# Minibinder substitutions against a bacterial DUF1905 domain-containing protein

The binder covered a surface of this DUF1905 domain-containing protein where strands rich in aromatic side chains met flexible-looking loops and a lysine-bearing rim. The binder, a helical protein of 86 residues, approached it through helices 1, 3 and 4. All structures and outcomes below were computed, and none was confirmed by experiment.

Target sequence: MIDLNYEFEAELWPYYFQTAVEGPAPATPWVFLTMPAEASDEIRFFKKTRTGFGSVKLTITIGATTWKTSGFPSKEHNAFIIPVKKDVRKAEGITLGDRVAVQVHVALDPF

Starting binder sequence: NDELRNARLAKLDREGKEFMFDFLPERGVSEATTRRLFRMQKRTRAARGERRMRLLQRIYAALIRVLGEDDAMVHASGFVLDLLNN

The predicted pose of the binder on its target:
């Protein structure tokens, strides 16, 4: 088991699914933050086999809140992007455009 | 359901199978709805240009209806983004 730990600052940004949907913007856009490219490269290097969407399961901490989610690969960002769910945003008092300190832990099976 | 699982293997990888076979049933999504989503993703992958984007819109709307906005973001982002980018 390989344990990777990262600490970084990231901005919360909105994802509007407007390129696929004509009409008014959704009332609540999806909210992501972007992992550093270097961390994303390292995670991809240690994954033995890329399957499916290439997502990675991770444990993420912002402020006092720690939860499990997935990082999703983004060609546009050349990095993993991580959804920040509404419960966490409410608990931490954070919103779109905020820069937050993030801790990420990834456990990978090297074999 | 073996028939539903087998049909999905032709177009889905491990993460897609986990989303369709494990996550959706855990959230109470019916077999009929799951089969409909599977057919929709097949059509989307076969389509190009504007038709593909319209089909993606239908899948996006269906996932939000079935899961809610926040759960779709958290758990279906990989599925949706894969359809958008591949």
């Amino acid at each position: 088991m390989i344990d990777l730990n990262y600490e970084f600052e990231a901005e919360l940004w909105p994802y509007y699914f407007q390129t696929a949907v004509e009409g008014p913007a959704p009332a609540t856009p999806w909210v992501f933050l972007t992992m550093p490219a270097e961390a994303s490269d390292e995670i991809r290097f240690f994954k033995k086999t890329r399957t499916g969407f290439g997502s990675v399961k991770l444990t993420i901490t912002i402020g006092a809140t720690t939860w499990k989610t997935s990082g999703f690969p983004s060609k546009e960002h050349n990095a993993f992007i991580i959804p920040v769910k509404k419960d966490v945003r409410k608990a931490e008092g954070i919103t779109l455009g905020d820069r937050v300190a993030v801790q990420v832990h990834v456990a990978l099976d090297p074999f | 359901n073996d028939e539903l699982r087998n049909a999905r293997l032709a177009k889905l990888d491990r993460e897609g199978k986990e989303f369709m076979f494990d996550f959706l049933p855990e959230r109470g999504v019916s077999e009929a709805t799951t089969r409909r989503l599977f057919r929709m993703q097949k059509r989307t992958r076969a389509a190009r240009g504007e038709r593909r984007m319209r089909l993606l819109q239908r899948i996006y709307a269906a996932l939000i209806r079935v899961l809610g906005e926040d759960d779709a973001m958290v758990h279906a982002s990989g599925f949706v983004l894969d359809l958008l980018n591949n």

Each variant was made from, and compared with, the current lead, initially the starting binder. Substitutions always refer to the binder.

## The aromatic face and neighboring loops

With Y60->H, predicted binding came out weaker than for the current lead. Y60, in helix 3, had rested against target F17 and W30, whereas the variant could not be placed reliably. The smaller, more polar histidine probably covered these rings less well.

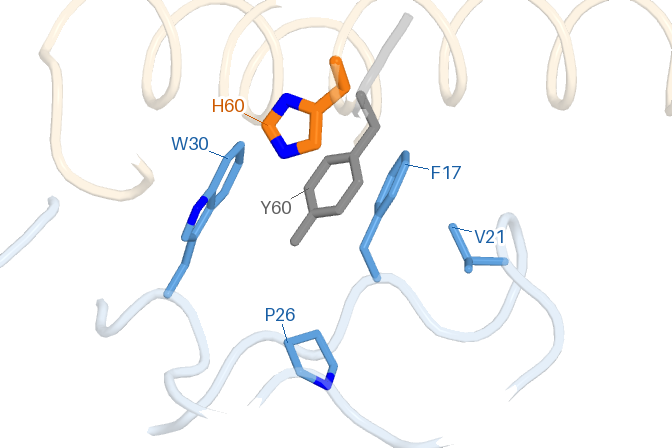
Y60->H overlaid on the earlier pose near target F17 and W30, with the old side chain gray, the new one orange and target residues blue. The close-ups each come from a single predicted structure, whose polar contacts are dashed; the text counts only contacts that most of the models share.

Introducing S77->L loosened the modelled grip on the target. S77, in helix 4, had sat against target W30, F32 and F72. No dependable pose emerged with leucine, suggesting too little room among those rings.

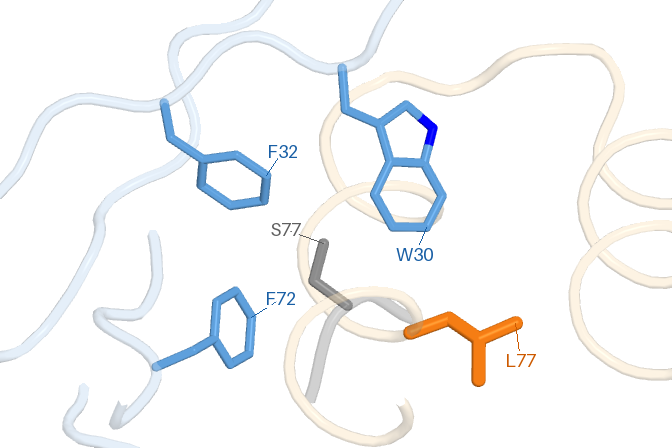
S77->L overlaid on the earlier pose near target W30, F32 and F72.

E15->K was a predicted loss for binding. In helix 1, E15 had hydrogen-bonded to the target backbone from F53 to S55 and to the S55 side chain. Lysine cannot accept hydrogen bonds as a carboxylate does, which may explain why the variant's placement was uncertain.

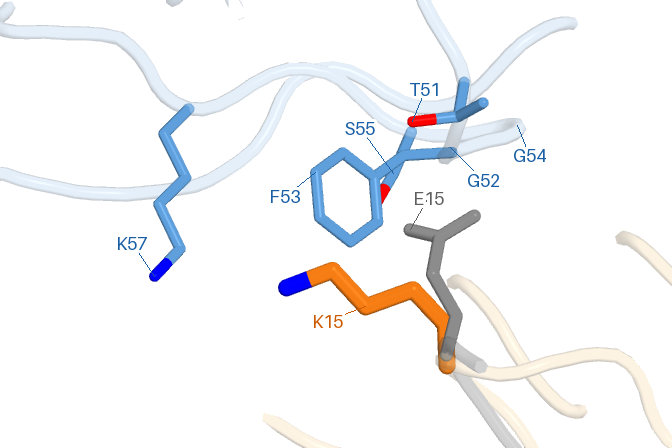
E15->K beside target G52, F53, G54 and S55.

The L56->I variant was predicted to bind about as well as the current lead. L56, in helix 3, had only grazed target F17. Isoleucine made no consistent contact, while binder L84 met F17 instead. The substitution was not retained.

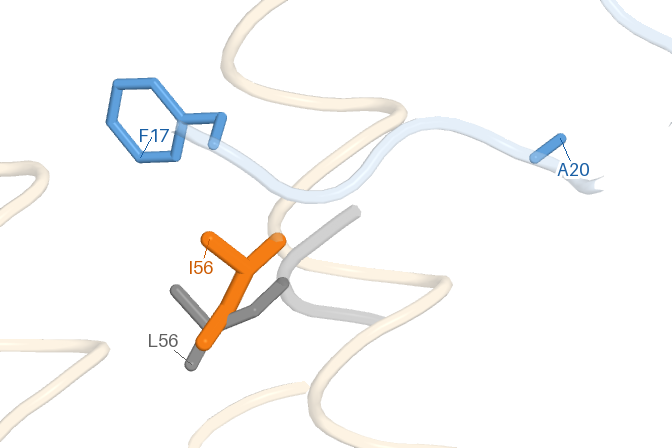
L56->I near target F17 and A20.

With E15->W/A72->I/N86->S, computed binding came out weaker, and the pose was unresolved. Binder A72 and N86 had merely brushed target W30 and K75, respectively. Loss of the E15 hydrogen bonds was a plausible cause, although the three substitutions were not separated.

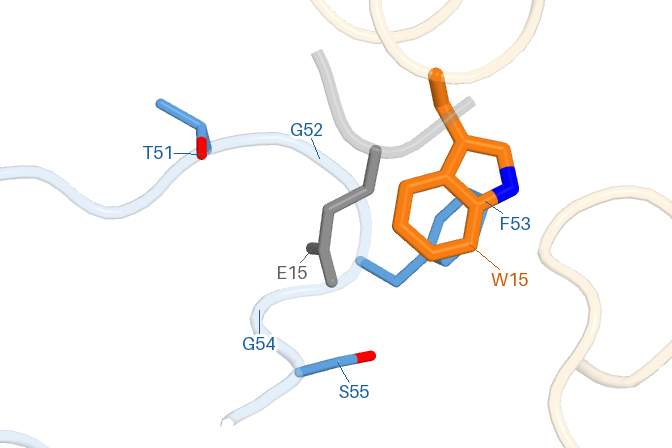
E15->W overlaid on the earlier pose near target G52, F53 and S55.

Introducing L84->F weakened the predicted hold on the target. L84, in helix 4, had made only glancing contact with target Y15, and the variant had no reliable placement. So marginal a contact did not explain the result.

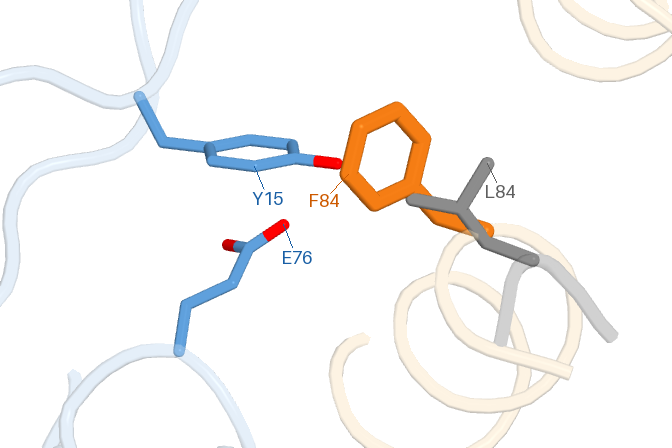
L84->F near target Y15 and E76.

## Helix 4 along the target strands

L81->I was a large predicted gain for binding, and the variant became the current lead. Leucine had touched target Y15, whereas isoleucine, in a shifted pose, lay against target F32, F72 and I81. Binder F19 also reached target F72, and binder D22 formed a salt bridge with target K57, while binder E15 lost its hydrogen bond to target S55. Since leucine and isoleucine are equal in size, shape probably allowed the helix to settle differently on this hydrophobic patch.

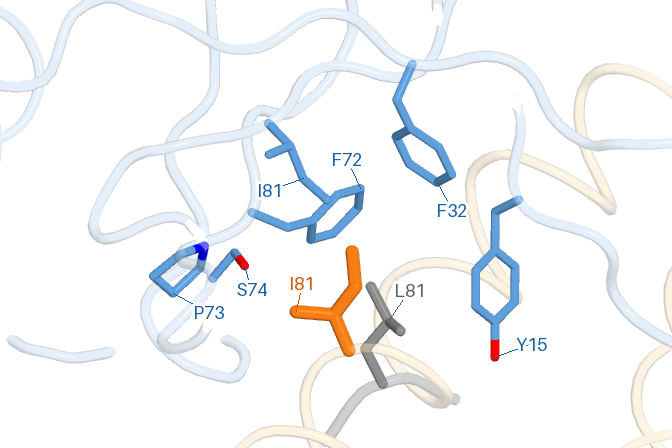
L81->I among target Y15, F32, F72 and I81.

The I81->Y variant was predicted to bind better still and took over as the current lead. With another change of pose, tyrosine contacted target Y15, S74 and I81 and hydrogen-bonded to S74. Binder D22 traded its salt bridge with target K57 for a hydrogen bond to target S70. A ring with a polar tip appeared to suit the border between hydrophobic and polar surface.

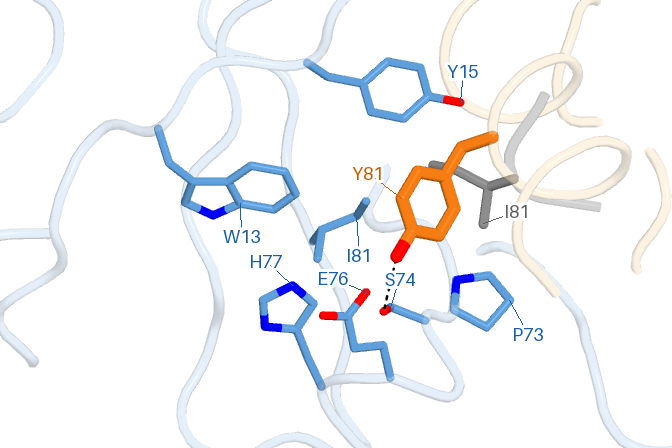
I81->Y beside target Y15, S74 and I81.

With I59->F/D71->E/H75->Y, modelled binding came out stronger, and all three substitutions were carried into the current lead. Position 59, in helix 3, had no consistent target contact before or after, and E71 preserved the salt bridge that D71 had made with target K85. Y75 reached target F53, which histidine had not engaged. The binder also moved, pairing its E15 with target R50 but bringing its K11 near that same positive charge. The added aromatic contact may have helped, but no variant isolated it.

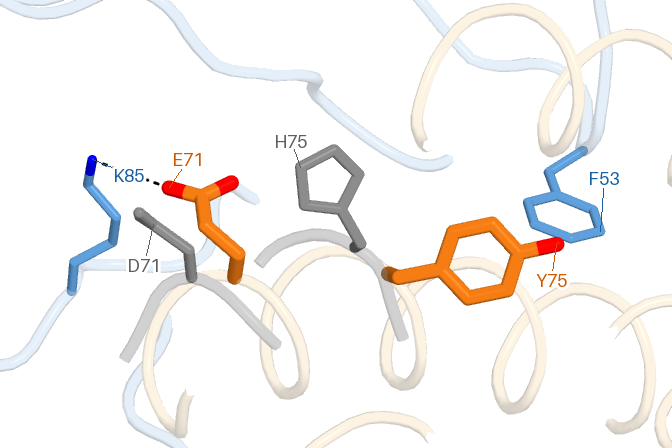
D71->E and H75->Y with target K85 and F53.

Introducing S77->N greatly loosened the predicted grip. Serine had contacted target W30 and F32, whereas asparagine touched F32 and F72, and the salt bridge between binder E15 and target R50 disappeared. Together with the leucine result, this suggested that position 77 needed a small side chain, since both a polar and a nonpolar enlargement were unfavorable.

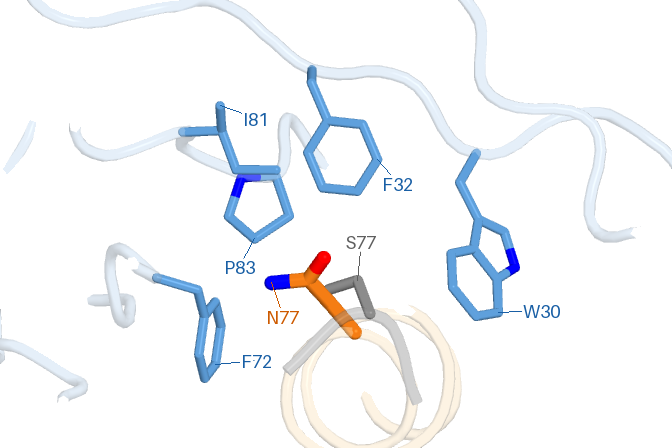
S77->N among target W30, F32 and F72.

## The charged rim and adjoining hydrophobic contacts

L56->V/Q57->E/V74->Y was a large predicted loss for binding. V56 kept the contact with target F17, while E57 retained target T19 but lost A20. In helix 4, V74 had fitted against target P83 and K85. Tyrosine kept these, reached target V84 and hydrogen-bonded to target W67 and T69, but the binder moved and its E15 separated from target R50. The bulkier ring may have displaced the helix, although its effect was not tested alone.

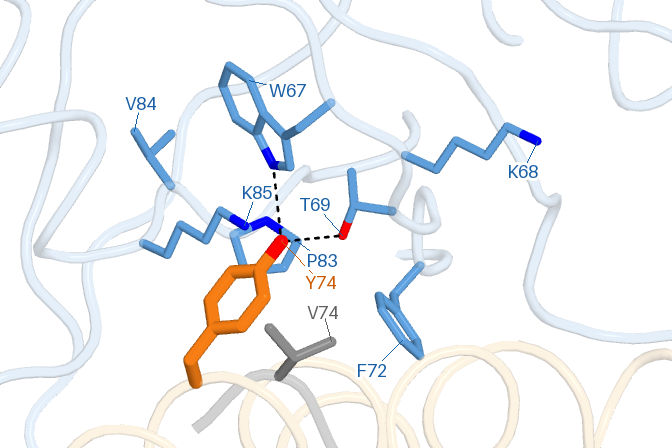
V74->Y near target W67, T69, P83, V84 and K85.

The F19->W/G78->V/Y81->M variant was predicted to bind far worse. F19, in helix 1, had spanned target G52, F53, S55, S70 and F72, of which tryptophan retained only G52 and F53. V78 pressed against target F53 and F72, which glycine had scarcely reached. M81 kept target Y15 and F32 but exchanged S74 and I81 for F72, and binder Y75 left target F53. Crowding was one possible explanation, with no single substitution identifiable as the cause.

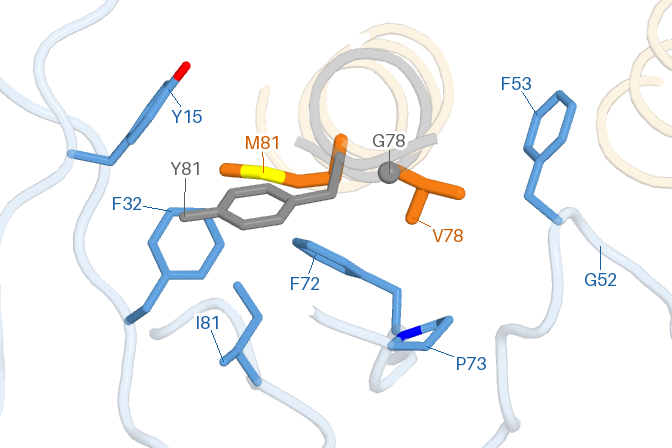
Y81->M and G78->V near target Y15, F32, F53 and F72.

With F19->Q/Q57->A/A76->S, computed binding came out much weaker. Q19 only skimmed target F72, A57 lost target T19 and A20, and S76 had little of alanine's contact with target W30. The E15 salt bridge with target R50 was also lost. All three substitutions reduced packing, so the penalty may have been shared.

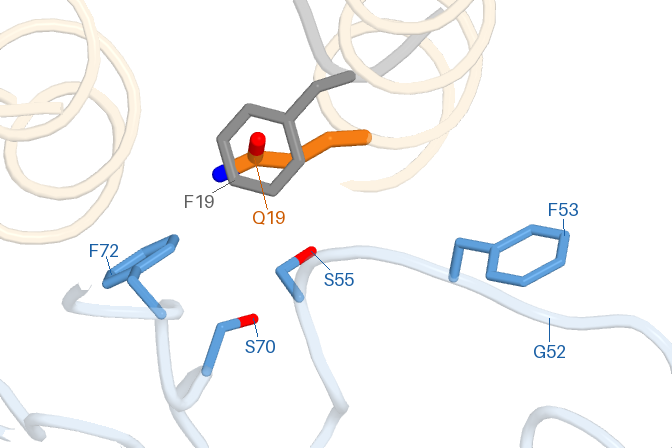
F19->Q near target G52, F53, S55, S70 and F72.

Introducing E18->N/E71->M/N85->S sharply weakened the modelled hold. Position 18, in helix 1, lost a faint contact with target G52. In a changed pose, M71 lay against target Y15, W30 and F32, far from the role of E71 as a partner for target K85. Binder N85 had hydrogen-bonded to the backbone of target P73 and K75, whereas serine made no lasting contact. Removing polar anchors near both ends of helix 4 may have let it slip.

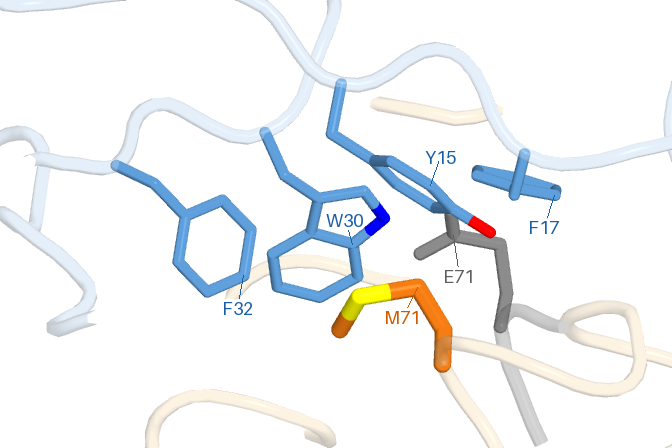
E71->M near target Y15, W30 and F32, with the old binder overlaid on the new pose.

D70->W was a large predicted loss for binding, and no trustworthy pose was obtained. D70, in helix 4, had contacted target K85 and K86 and hydrogen-bonded to the backbone of K86 and D87. Despite the nearby negative charge of D87, a compact carboxylate seemed to fit this site in a way that a bulky indole could not.

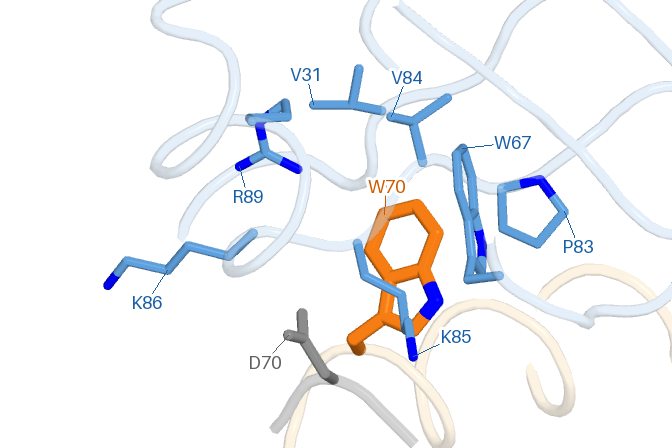
D70->W overlaid on the earlier pose near target K85, K86 and R89.

The E18->R variant was predicted to bind about the same and was not adopted. Glutamate had grazed target G52, and arginine just reached target R50, T51 and G52. Tolerance of a charge reversal was consistent with a peripheral position.

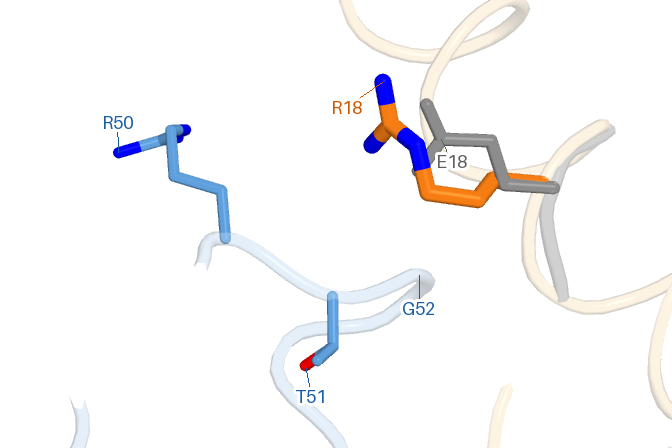
E18->R near target R50, T51 and G52.

## What the target wants from a binder

The best design carried I59->F/D71->E/H75->Y/L81->Y. It was predicted to bind far better than the starting binder, with a confidently modelled interface.

Final binder sequence: NDELRNARLAKLDREGKEFMFDFLPERGVSEATTRRLFRMQKRTRAARGERRMRLLQRFYAALIRVLGEDEAMVYASGFVYDLLNN

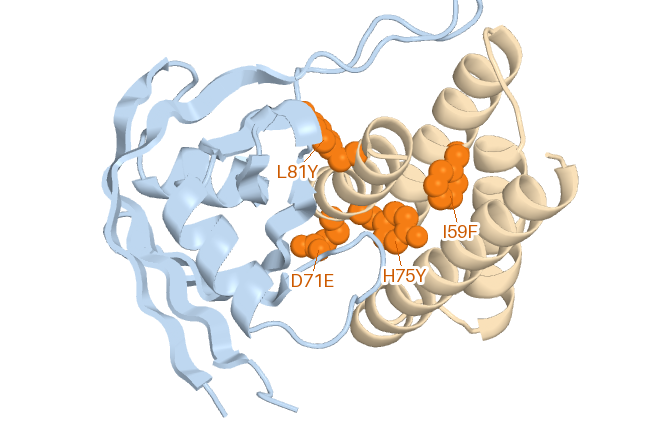
The final complex, with the target pale blue, the binder pale orange and side chains that differ from the start shown as orange spheres.

The predictions favored close packing on the target's aromatic face. At binder position 81, isoleucine surpassed leucine, and tyrosine did better again, lying against target Y15, F32, S74 and I81. Position 77 favored a small serine against target W30 and F32, and position 60 favored tyrosine over histidine beside target F17 and W30. Evidence from combined substitutions, and therefore less certain, supported phenylalanine at 19 and tyrosine at 75 around target F53, with compact side chains at 74, 76 and 78.

At the edges, the predictions favored polar anchors. These were binder D70 on the backbone of target K86 and D87, binder E15 beside target R50 and, more tentatively, an acid at 71 for target K85 and asparagine at 85 for the backbone of target P73 and K75. The changes to avoid were enlarging position 77, replacing the carboxylates at 15 or 70, and placing phenylalanine at 84. New contacts alone did not ensure a predicted gain, since several variants acquired them while losing others elsewhere.